Designing a minibinder against an HD domain-containing protein

A phenylalanine sits at the heart of this site, its ring surrounded by a largely helical surface that mixes hydrophobic and charged side chains. The target is an HD domain-containing protein from a marine sediment metagenome, and the binder is an 80-residue minibinder that meets it with its second and third helices. All structures and binding outcomes here are computed predictions, and none comes from an experiment.

Target sequence: MTKRDFIRMAKWISENTSADEEWAHIRASHIKFVCHIAEEAEKLQGNRKVFEKELFLRAIVHYDKERKTEK

Starting binder: DEEEEEEEELLEAVEEAAEEALELVEDADSENARLIRRFVPIFLRHARREIRKLLNNKKDAKKLVIHGIRLFKFIVKLAA

A model of the two together, with the target as the first chain:
Amino acid sequence: MTKRDFIRMAKWISENTSADEEWAHIRASHIKFVCHIAEEAEKLQGNRKVFEKELFLRAIVHYDKERKTEK
Amino acid sequence: DEEEEEEEELLEAVEEAAEEALELVEDADSENARLIRRFVPIFLRHARREIRKLLNNKKDAKKLVIHGIRLFKFIVKLAA
């Protein structure tokens, strides 16, 4: 798994969930799951910091904002 | 018990998605196949925990399961 793969996951989460009250807990659950996936991928591949949770969260927010500014 | 019946139905859907992922790599011995095999138990454990948490709080878990399965399948596709 690569840095680009995690960026694509962040985009997917942005497109398929939202920050509103009904979706917030689902998005949080998805973020937690990706963190578990990233942790396991690092163990198997021996990768150095391909995934950083803070950067992943920022990517989700970035895609959220990109959609709102685009009409 | 309707809550317990709903939990079982949702868990079966999660387990079916996991089995489909394992079938994709049934004959494979690549690094991608190993990643997917390691992701399956992570998905199962996470989904079971989230389903139980929502149902114990008397909240709907169907949406979480549907979107969780879609995310899992997307991740499997990226790893392949």
């Amino acid at each position: 798994m690569t840095k680009r793969d995690f960026i694509r996951m962040a985009k997917w989460i942005s497109e398929n969930t939202s920050a509103d009250e009904e979706w917030a807990h689902i998005r949080a659950s998805h973020i937690k799951f990706v963190c578990h996936i990233a942790e396991e991928a690092e163990k198997l591949q021996g990768n150095r910091k391909v995934f950083e949770k803070e950067l992943f969260l920022r990517a989700i927010v970035h895609y959220d904002k990109e959609r709102k500014t685009e009409k | 018990d309707e809550e317990e019946e709903e939990e079982e139905e949702l868990l079966e859907a999660v387990e079916e998605a996991a089995e489909e992922a394992l079938e994709l790599v049934e004959d494979a011995d690549s690094e991608n196949a190993r990643l997917i095999r390691r992701f399956v138990p992570i998905f199962l454990r996470h989904a079971r925990r989230e389903i139980r948490k929502l149902l114990n709080n008397k909240k709907d878990a169907k949406k979480l399961v549907i979107h969780g399965i879609r995310l899992f399948k997307f991740i499997v596709k990226l790893a392949a």

Every mutation is in the binder. Each variant is made from the incumbent, the best design so far, and compared with it.

What do Ile42Leu in helix 2 and Leu78Arg in helix 3 do? The modelled interface deteriorates, so the starting design stays. Ile42 rests against the target's Phe33, His36 and Glu40, whereas leucine keeps only Glu40. Arg78 gives up the target's Asp5 and Met9 and brings a positive charge close to its Arg8. Lost packing and repulsion could both contribute.

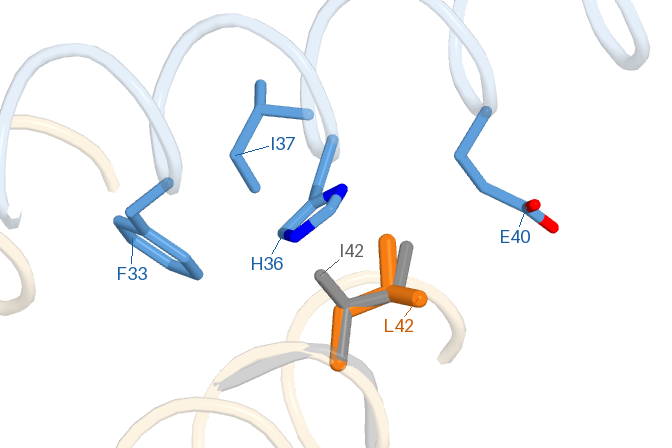
Ile42Leu, with the old side chain in gray, the new one in orange, and target residues Phe33, His36, Ile37 and Glu40 in blue. These views use one predicted model apiece and draw its polar contacts as dashes; only those that persist from model to model count as bonds in the text.

How does Gly68Asn in helix 3 fare with Ala80Gln at the chain's end? The modelled interface improves, and this variant becomes the incumbent. Asn68, like the glycine, only grazes the target's His30 and Phe33, and position 80 makes no lasting contact. Elsewhere, binder Ile42 gains target Ile37 and binder Asp60 gains target His25, while packing around target Ser29 loosens. These contacts offer no clear explanation.

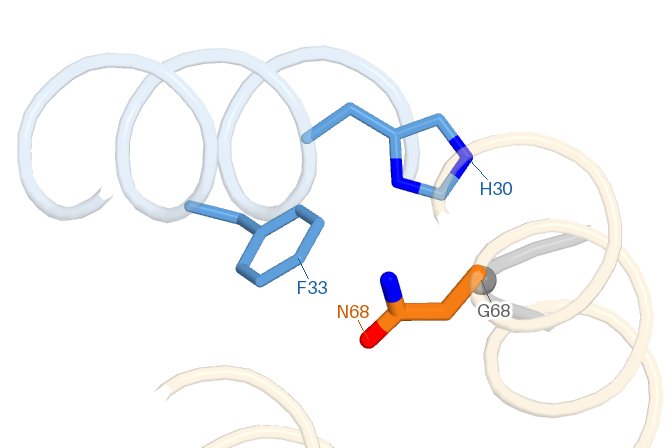
Gly68Asn beside the target's His30 and Phe33.

What happens with Ile42Val and Ile75Trp? The modelled interface deteriorates, and neither is kept. Val42 falls out of steady contact. In helix 3, Trp75 retains the target's Met9 and Ile37 but trades the central Phe33 for Met1. The bulky ring may shift how the helices sit, since contacts along helix 2 also rearrange.

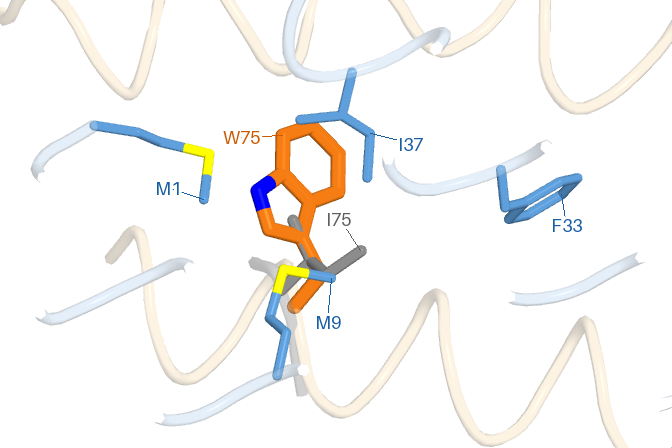
Ile75Trp among the target's Met1, Met9, Phe33 and Ile37.

What about Ile75Lys with Ala79Glu? The modelled interface deteriorates sharply, and the pair is dropped. No reliable bound arrangement is predicted, so the new contacts are unknown. Ile75 lies against the target's Met9, Phe33 and Ile37, where burying a lysine's charge is probably costly. Glu79 adds another charge where alanine just brushes target Met1.

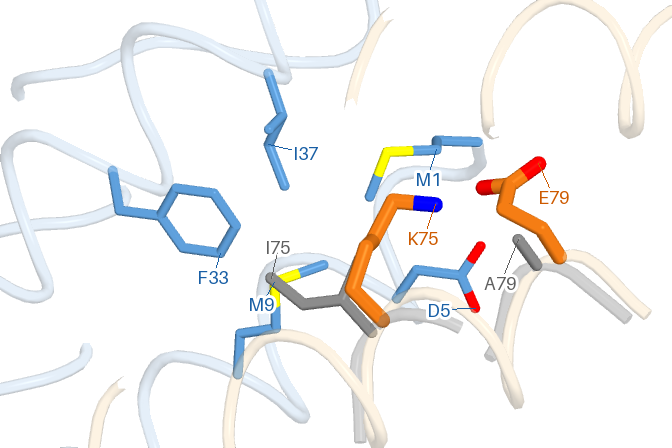
Ile75Lys and Ala79Glu with the target's Met1, Asp5, Met9, Phe33 and Ile37.

How do Ile42Arg, His46Lys, Phe72Asp and Phe74Tyr perform together? The modelled interface deteriorates greatly, leaving the incumbent in place. The binder can no longer be positioned with confidence. Ile42, His46 and Phe72 all touch the target's Phe33, and replacing them with charged residues plausibly spoils that ring's surroundings. The histidine that hydrogen-bonds to target Ser29 is gone too.

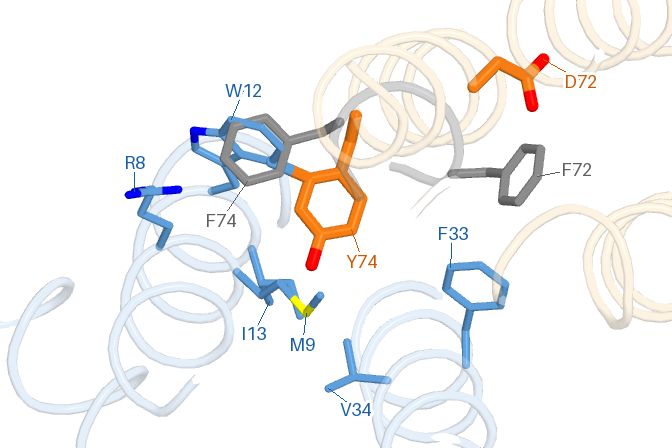
Phe74Tyr and Phe72Asp with target residues including Arg8, Met9, Trp12 and Phe33.

What follows from Leu64Asp, Phe72His, Phe74Ile and Leu78Asn, all in helix 3? A large deterioration of the modelled interface rules them out, and no dependable complex emerges. In the incumbent, Leu64 covers target Ile26, Phe72 meets target Phe33, and Phe74 and Leu78 share target Arg8 and Met9. Making much of this hydrophobic stripe polar is a likely cause.

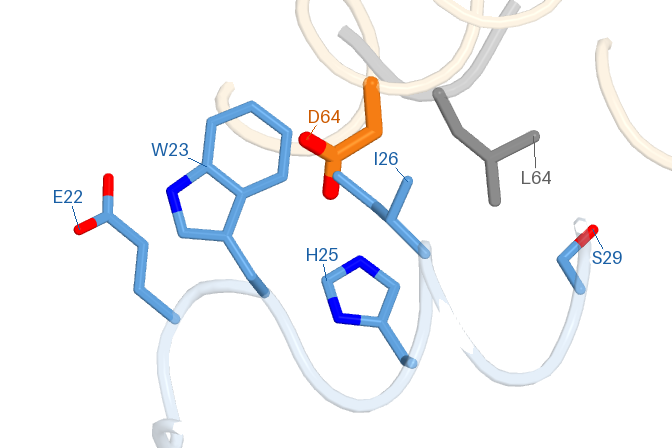
Leu64Asp, laid onto the earlier design's pose, near the target's Trp23, His25, Ile26 and Ser29.

What if helix 2 takes Glu31Leu, Leu35Met, Arg38Ala and Ile42Val? The modelled interface improves, and all four are carried forward. Position 31 exchanges a hydrogen bond to target Gln45 for packing against target Leu44, and the longer Met35 adds target Met1. Ala38 forfeits a salt bridge to target Glu40, which the added hydrophobic contact may outweigh. Val42 here keeps all of isoleucine's partners, suggesting that its earlier loss of contact depends on the accompanying mutations.

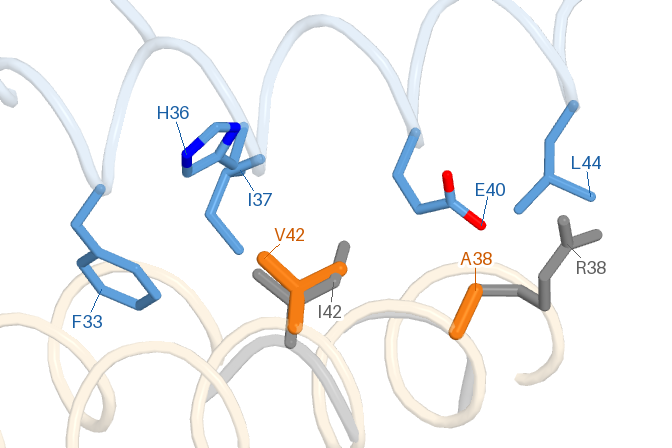
Ile42Val and Arg38Ala with the target's Phe33, His36, Ile37, Glu40 and Leu44.

Where do Arg49Gln, Leu54Tyr, Phe72Tyr and Phe74Trp lead? The modelled interface holds about level, and the incumbent stays. Gln49 removes a like charge near target Lys32, Tyr54 settles against target His25, and the new rings at 72 and 74 keep the old partners. Binder Asn68 gains hydrogen bonds while binder Ile75 loses target Ile37, so gains and losses may cancel.

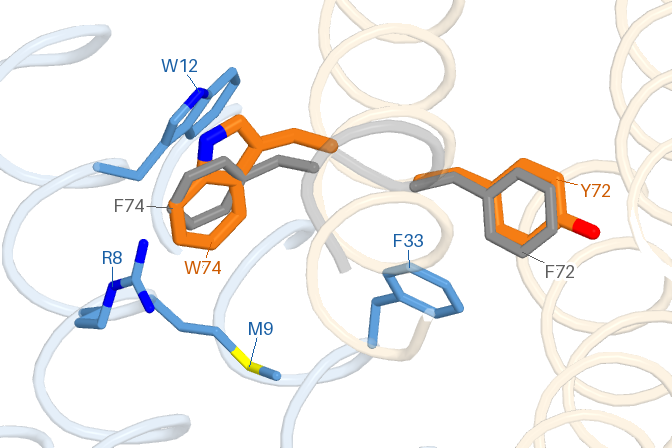
Phe74Trp and Phe72Tyr with the target's Arg8, Met9, Trp12 and Phe33.

What is the effect of Leu31Val with Leu78Phe? The modelled interface deteriorates, so both leucines remain. The shorter Val31 no longer reaches target Leu44, and Phe78 keeps target Asp5 and Arg8 but loses Met9. Both replacements are hydrophobic, which suggests that length and shape matter at one or both positions.

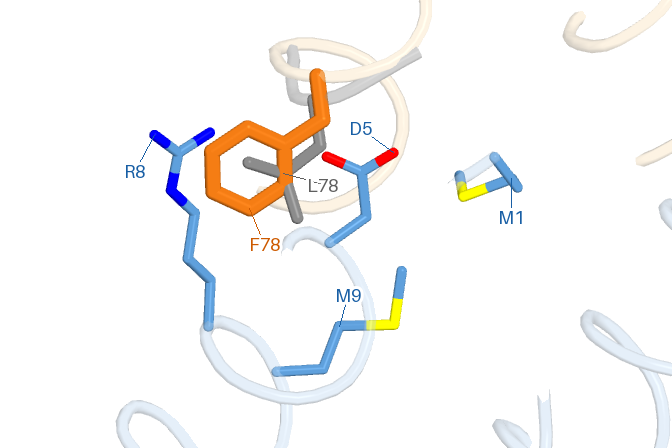
Leu78Phe beside the target's Met1, Asp5, Arg8 and Met9.

How does the binder respond to Leu31Thr, Phe39Gln, Phe43Val and Leu64Arg? Its modelled interface deteriorates severely, and the variant is set aside. Phe39 spans the target's Met1, Ile37, Glu40 and Ala41, but glutamine holds only Ile37. Thr31 loses target Leu44, and binder Val42 slips off target Phe33 and Ile37. Val43 still meets Phe33 and Arg64 broadens its contacts, so thinner packing along helix 2 seems the likelier cause.

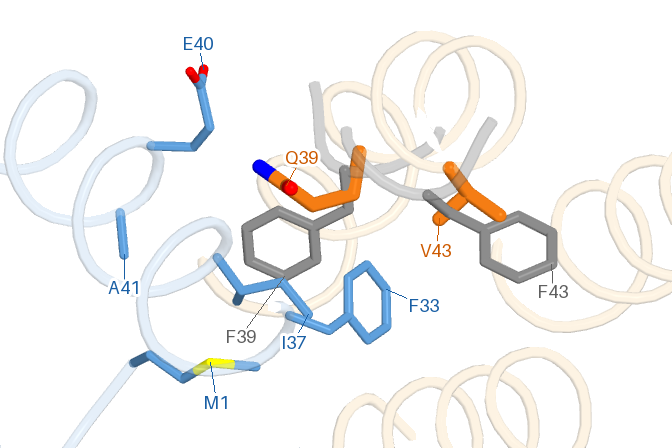
Phe39Gln and Phe43Val with the target's Met1, Phe33, Ile37, Glu40 and Ala41.

What comes of the binder mutations Glu6Val, Leu44Val and Asp60Ala? The modelled interface is essentially unchanged, and none is adopted. These positions, in helix 1, helix 2 and a loop respectively, have no persistent contact with the target before or after. Binder Leu64 loses target Ile26 without evident cost.

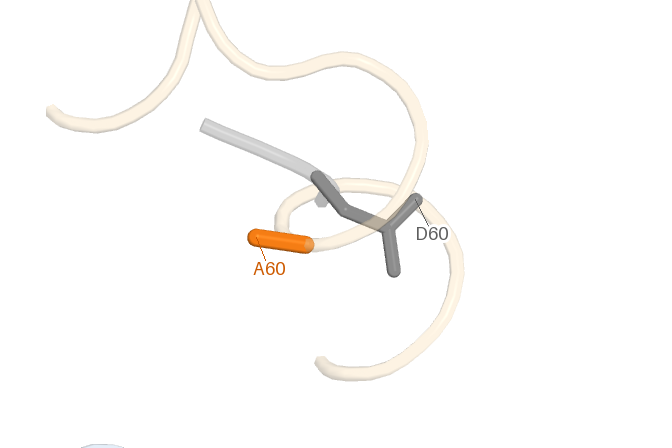
Asp60Ala, with no target residue near enough to be drawn.

What about Leu31Glu paired with Asn68His? With these the modelled interface deteriorates, and the incumbent stands. His68 makes fuller contact with the target's His30 and Phe33 than asparagine does, but Glu31 only skims target Leu44. Losing the leucine's hydrophobic contact may be responsible, although a poor fit of the histidine cannot be excluded.

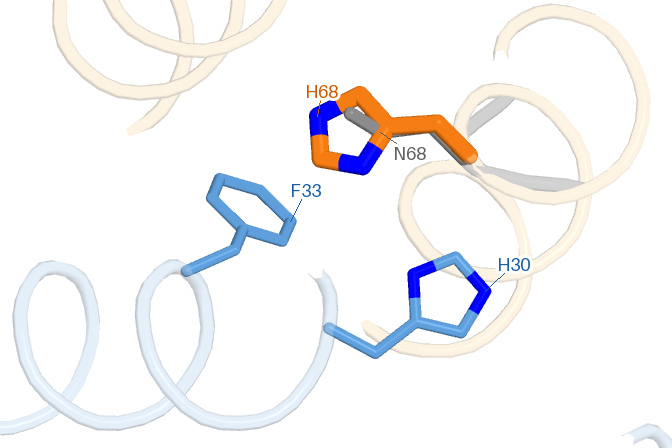
Asn68His beside the target's His30 and Phe33.

How do Leu22Glu, Met35Leu, His67Ser and Phe74His fare? They leave the modelled interface much as it is and are not retained. Position 22 in helix 1 stays out of contact. Leu35 loses target Met1, and His74 keeps target Trp12 but loses Arg8 and Met9. Ser67 swaps packing on target Trp23 for a hydrogen bond to target His30, perhaps offsetting those losses.

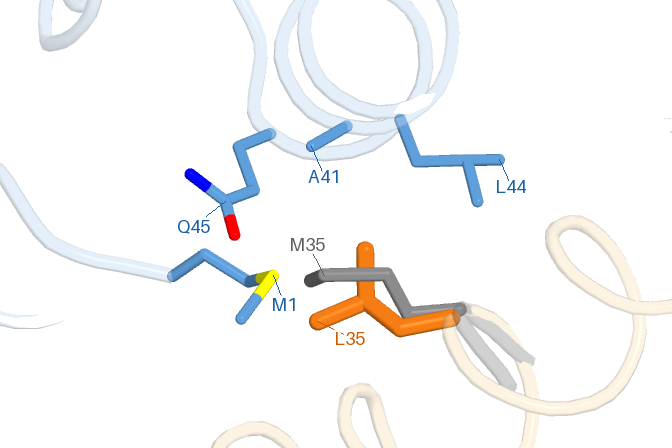
Met35Leu with the target's Met1, Ala41, Leu44 and Gln45.

What happens with Phe39Asp, Phe72His, Phe74Asp and Leu78Glu? The modelled interface deteriorates drastically, and all four are discarded. The prediction gives no trustworthy placement for the binder. Acidic groups replace side chains that cover the target's Met1, Met9, Trp12 and Ile37. Such groups are costly to strip of water, which probably outweighs any attraction to target Arg8.

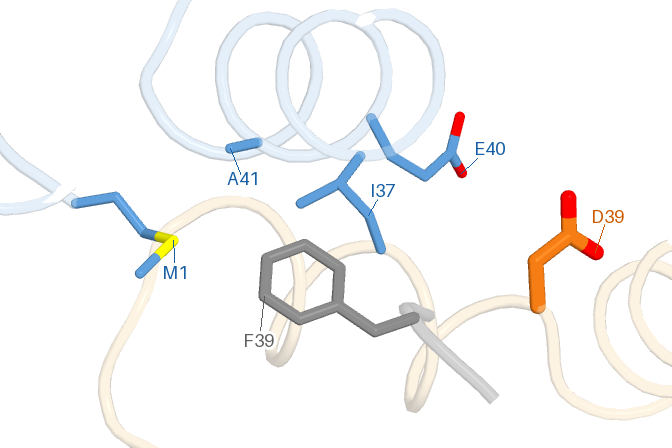
Phe39Asp, laid onto the earlier design's pose, with the target's Met1, Ile37, Glu40 and Ala41.

What do Asp1Ser, Pro41Arg and Arg70Leu bring? The modelled interface improves, making this variant the incumbent. Ser1 has no steady partner, Arg41 only brushes target Glu40, and Leu70 lies against target Trp12 as the arginine does. The contacts explain little. Removing a proline may steady helix 2, and leucine may suit the tryptophan's face, but neither change is tested alone.

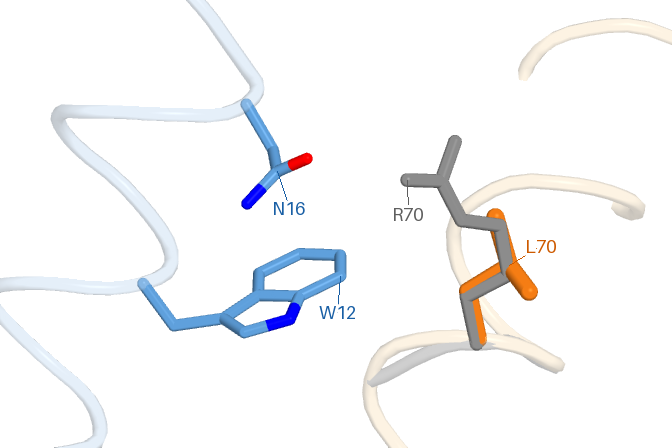
Arg70Leu beside the target's Trp12 and Asn16.

What if helix 3 takes Leu64Ile, Phe74Glu and Ile75Met? The modelled interface deteriorates steeply, so the incumbent is kept. Ile64 and Met75 both reach additional target residues, but Glu74 loses target Arg8 and sets a charge against target Met9 and Trp12. Binder Met35, Phe39 and Leu78 also shed contacts. The glutamate is a plausible culprit, though the other mutations may share the blame.

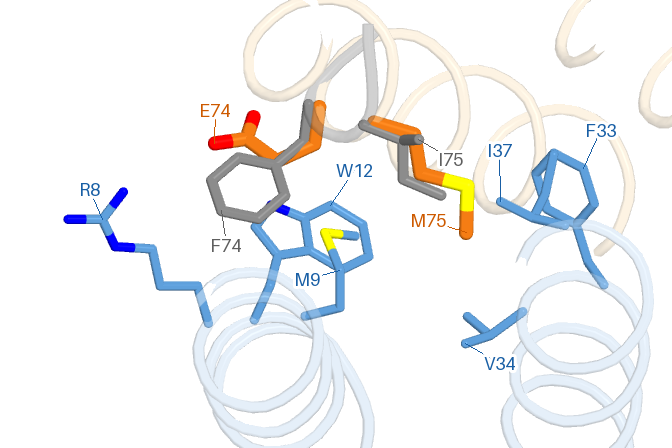
Ile75Met and Phe74Glu with the target's Arg8, Met9, Trp12, Phe33, Val34 and Ile37.

How does Met35Leu perform alongside Lys59Arg? There is no appreciable change in the modelled interface, and neither is carried forward. Leu35 keeps target Leu44 and exchanges Met1 and Gln45 for Ala41, while binder loop position 59 stays out of contact. Either hydrophobic side chain appears acceptable at 35.

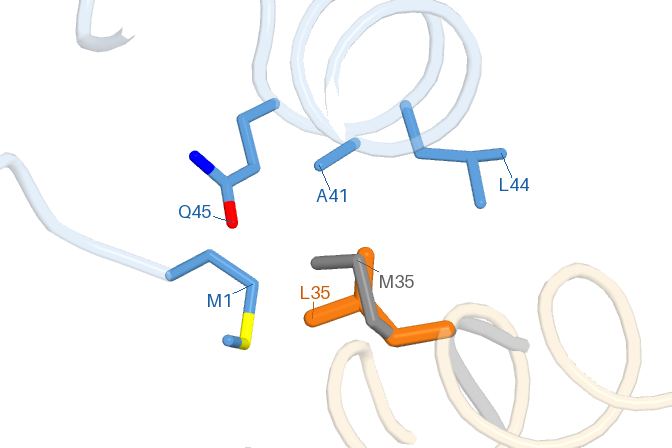
Met35Leu near the target's Met1, Ala41, Leu44 and Gln45.

And Met35Leu with His46Phe and Leu70Lys? The modelled interface stays about the same, and the incumbent remains. Leu35 makes the same exchange, and Lys70 still lies on target Trp12. Phe46 loses the hydrogen bonds to target Ser29 but keeps the histidine's packing and adds target His36, so ring contact may compensate for the polar bonds.

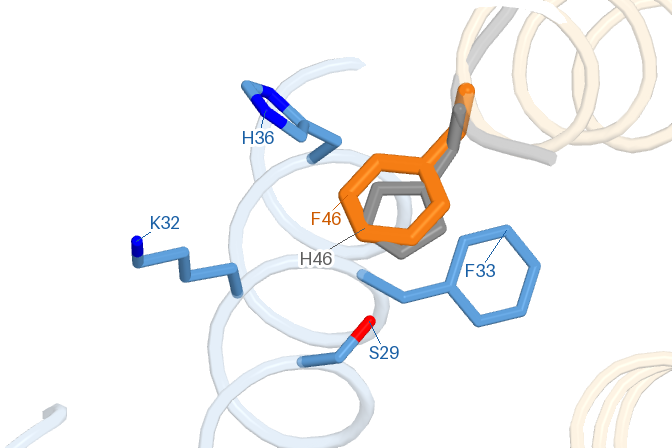
His46Phe with the target's Ser29, Lys32, Phe33 and His36.

What results from Arg34Phe, His46Arg and His67Val? The modelled interface deteriorates heavily, and the variant is rejected. No convincing bound position is found. Arg34 scarcely reaches target Leu44, whereas His46 engages target Ser29, Lys32 and Phe33, and His67 leans on target Trp23. An arginine at 46 could repel Lys32, although the three effects cannot be separated.

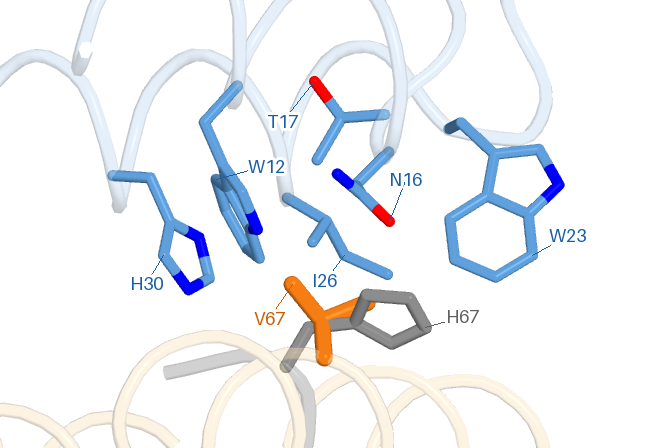
His67Val with target residues including Trp12, Trp23, Ile26 and His30.

The best design overall is the incumbent that carries Asp1Ser, Glu31Leu, Leu35Met, Arg38Ala, Pro41Arg, Ile42Val, Gly68Asn, Arg70Leu and Ala80Gln. Its modelled interface improves greatly on that of the start and is predicted with confidence.

Final binder: SEEEEEEEELLEAVEEAAEEALELVEDADSLNARMIRAFVRVFLRHARREIRKLLNNKKDAKKLVIHNILLFKFIVKLAQ

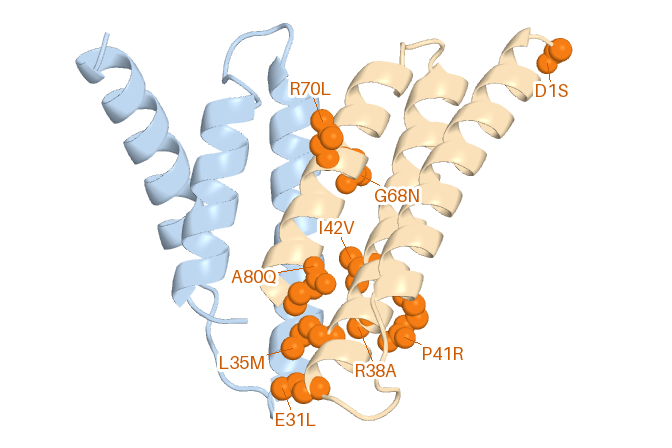
The whole final complex, with the target in pale blue, the binder in pale orange, and side chains that differ from the start as orange spheres.

What, then, does this target want? The predictions favor a broad hydrophobic face across two helices, with binder Val42, Phe43, His46, Leu71, Phe72 and Ile75 surrounding the target's Phe33. On helix 2 they favor leucine at 31 to reach target Leu44, methionine or leucine at 35, and phenylalanine at 39 over target Met1, Ile37 and Ala41. Position 46 suits a ring, either histidine bonded to target Ser29 or phenylalanine.

On helix 3 the predictions favor aromatic side chains at 72 and 74, the latter against target Trp12, with isoleucine at 75 and leucine at 78 against target Met9. Position 70 reaches Trp12 with leucine or a long basic side chain, and binder Lys63 keeps a salt bridge to target Glu22.

The predictions disfavor variants that put charges at binder positions 39, 42, 46, 64, 72, 74, 75 or 78, bulky rings at 75 or 78, or short or polar side chains at 31. Because every variant combines mutations, these preferences are inferred from patterns across the designs.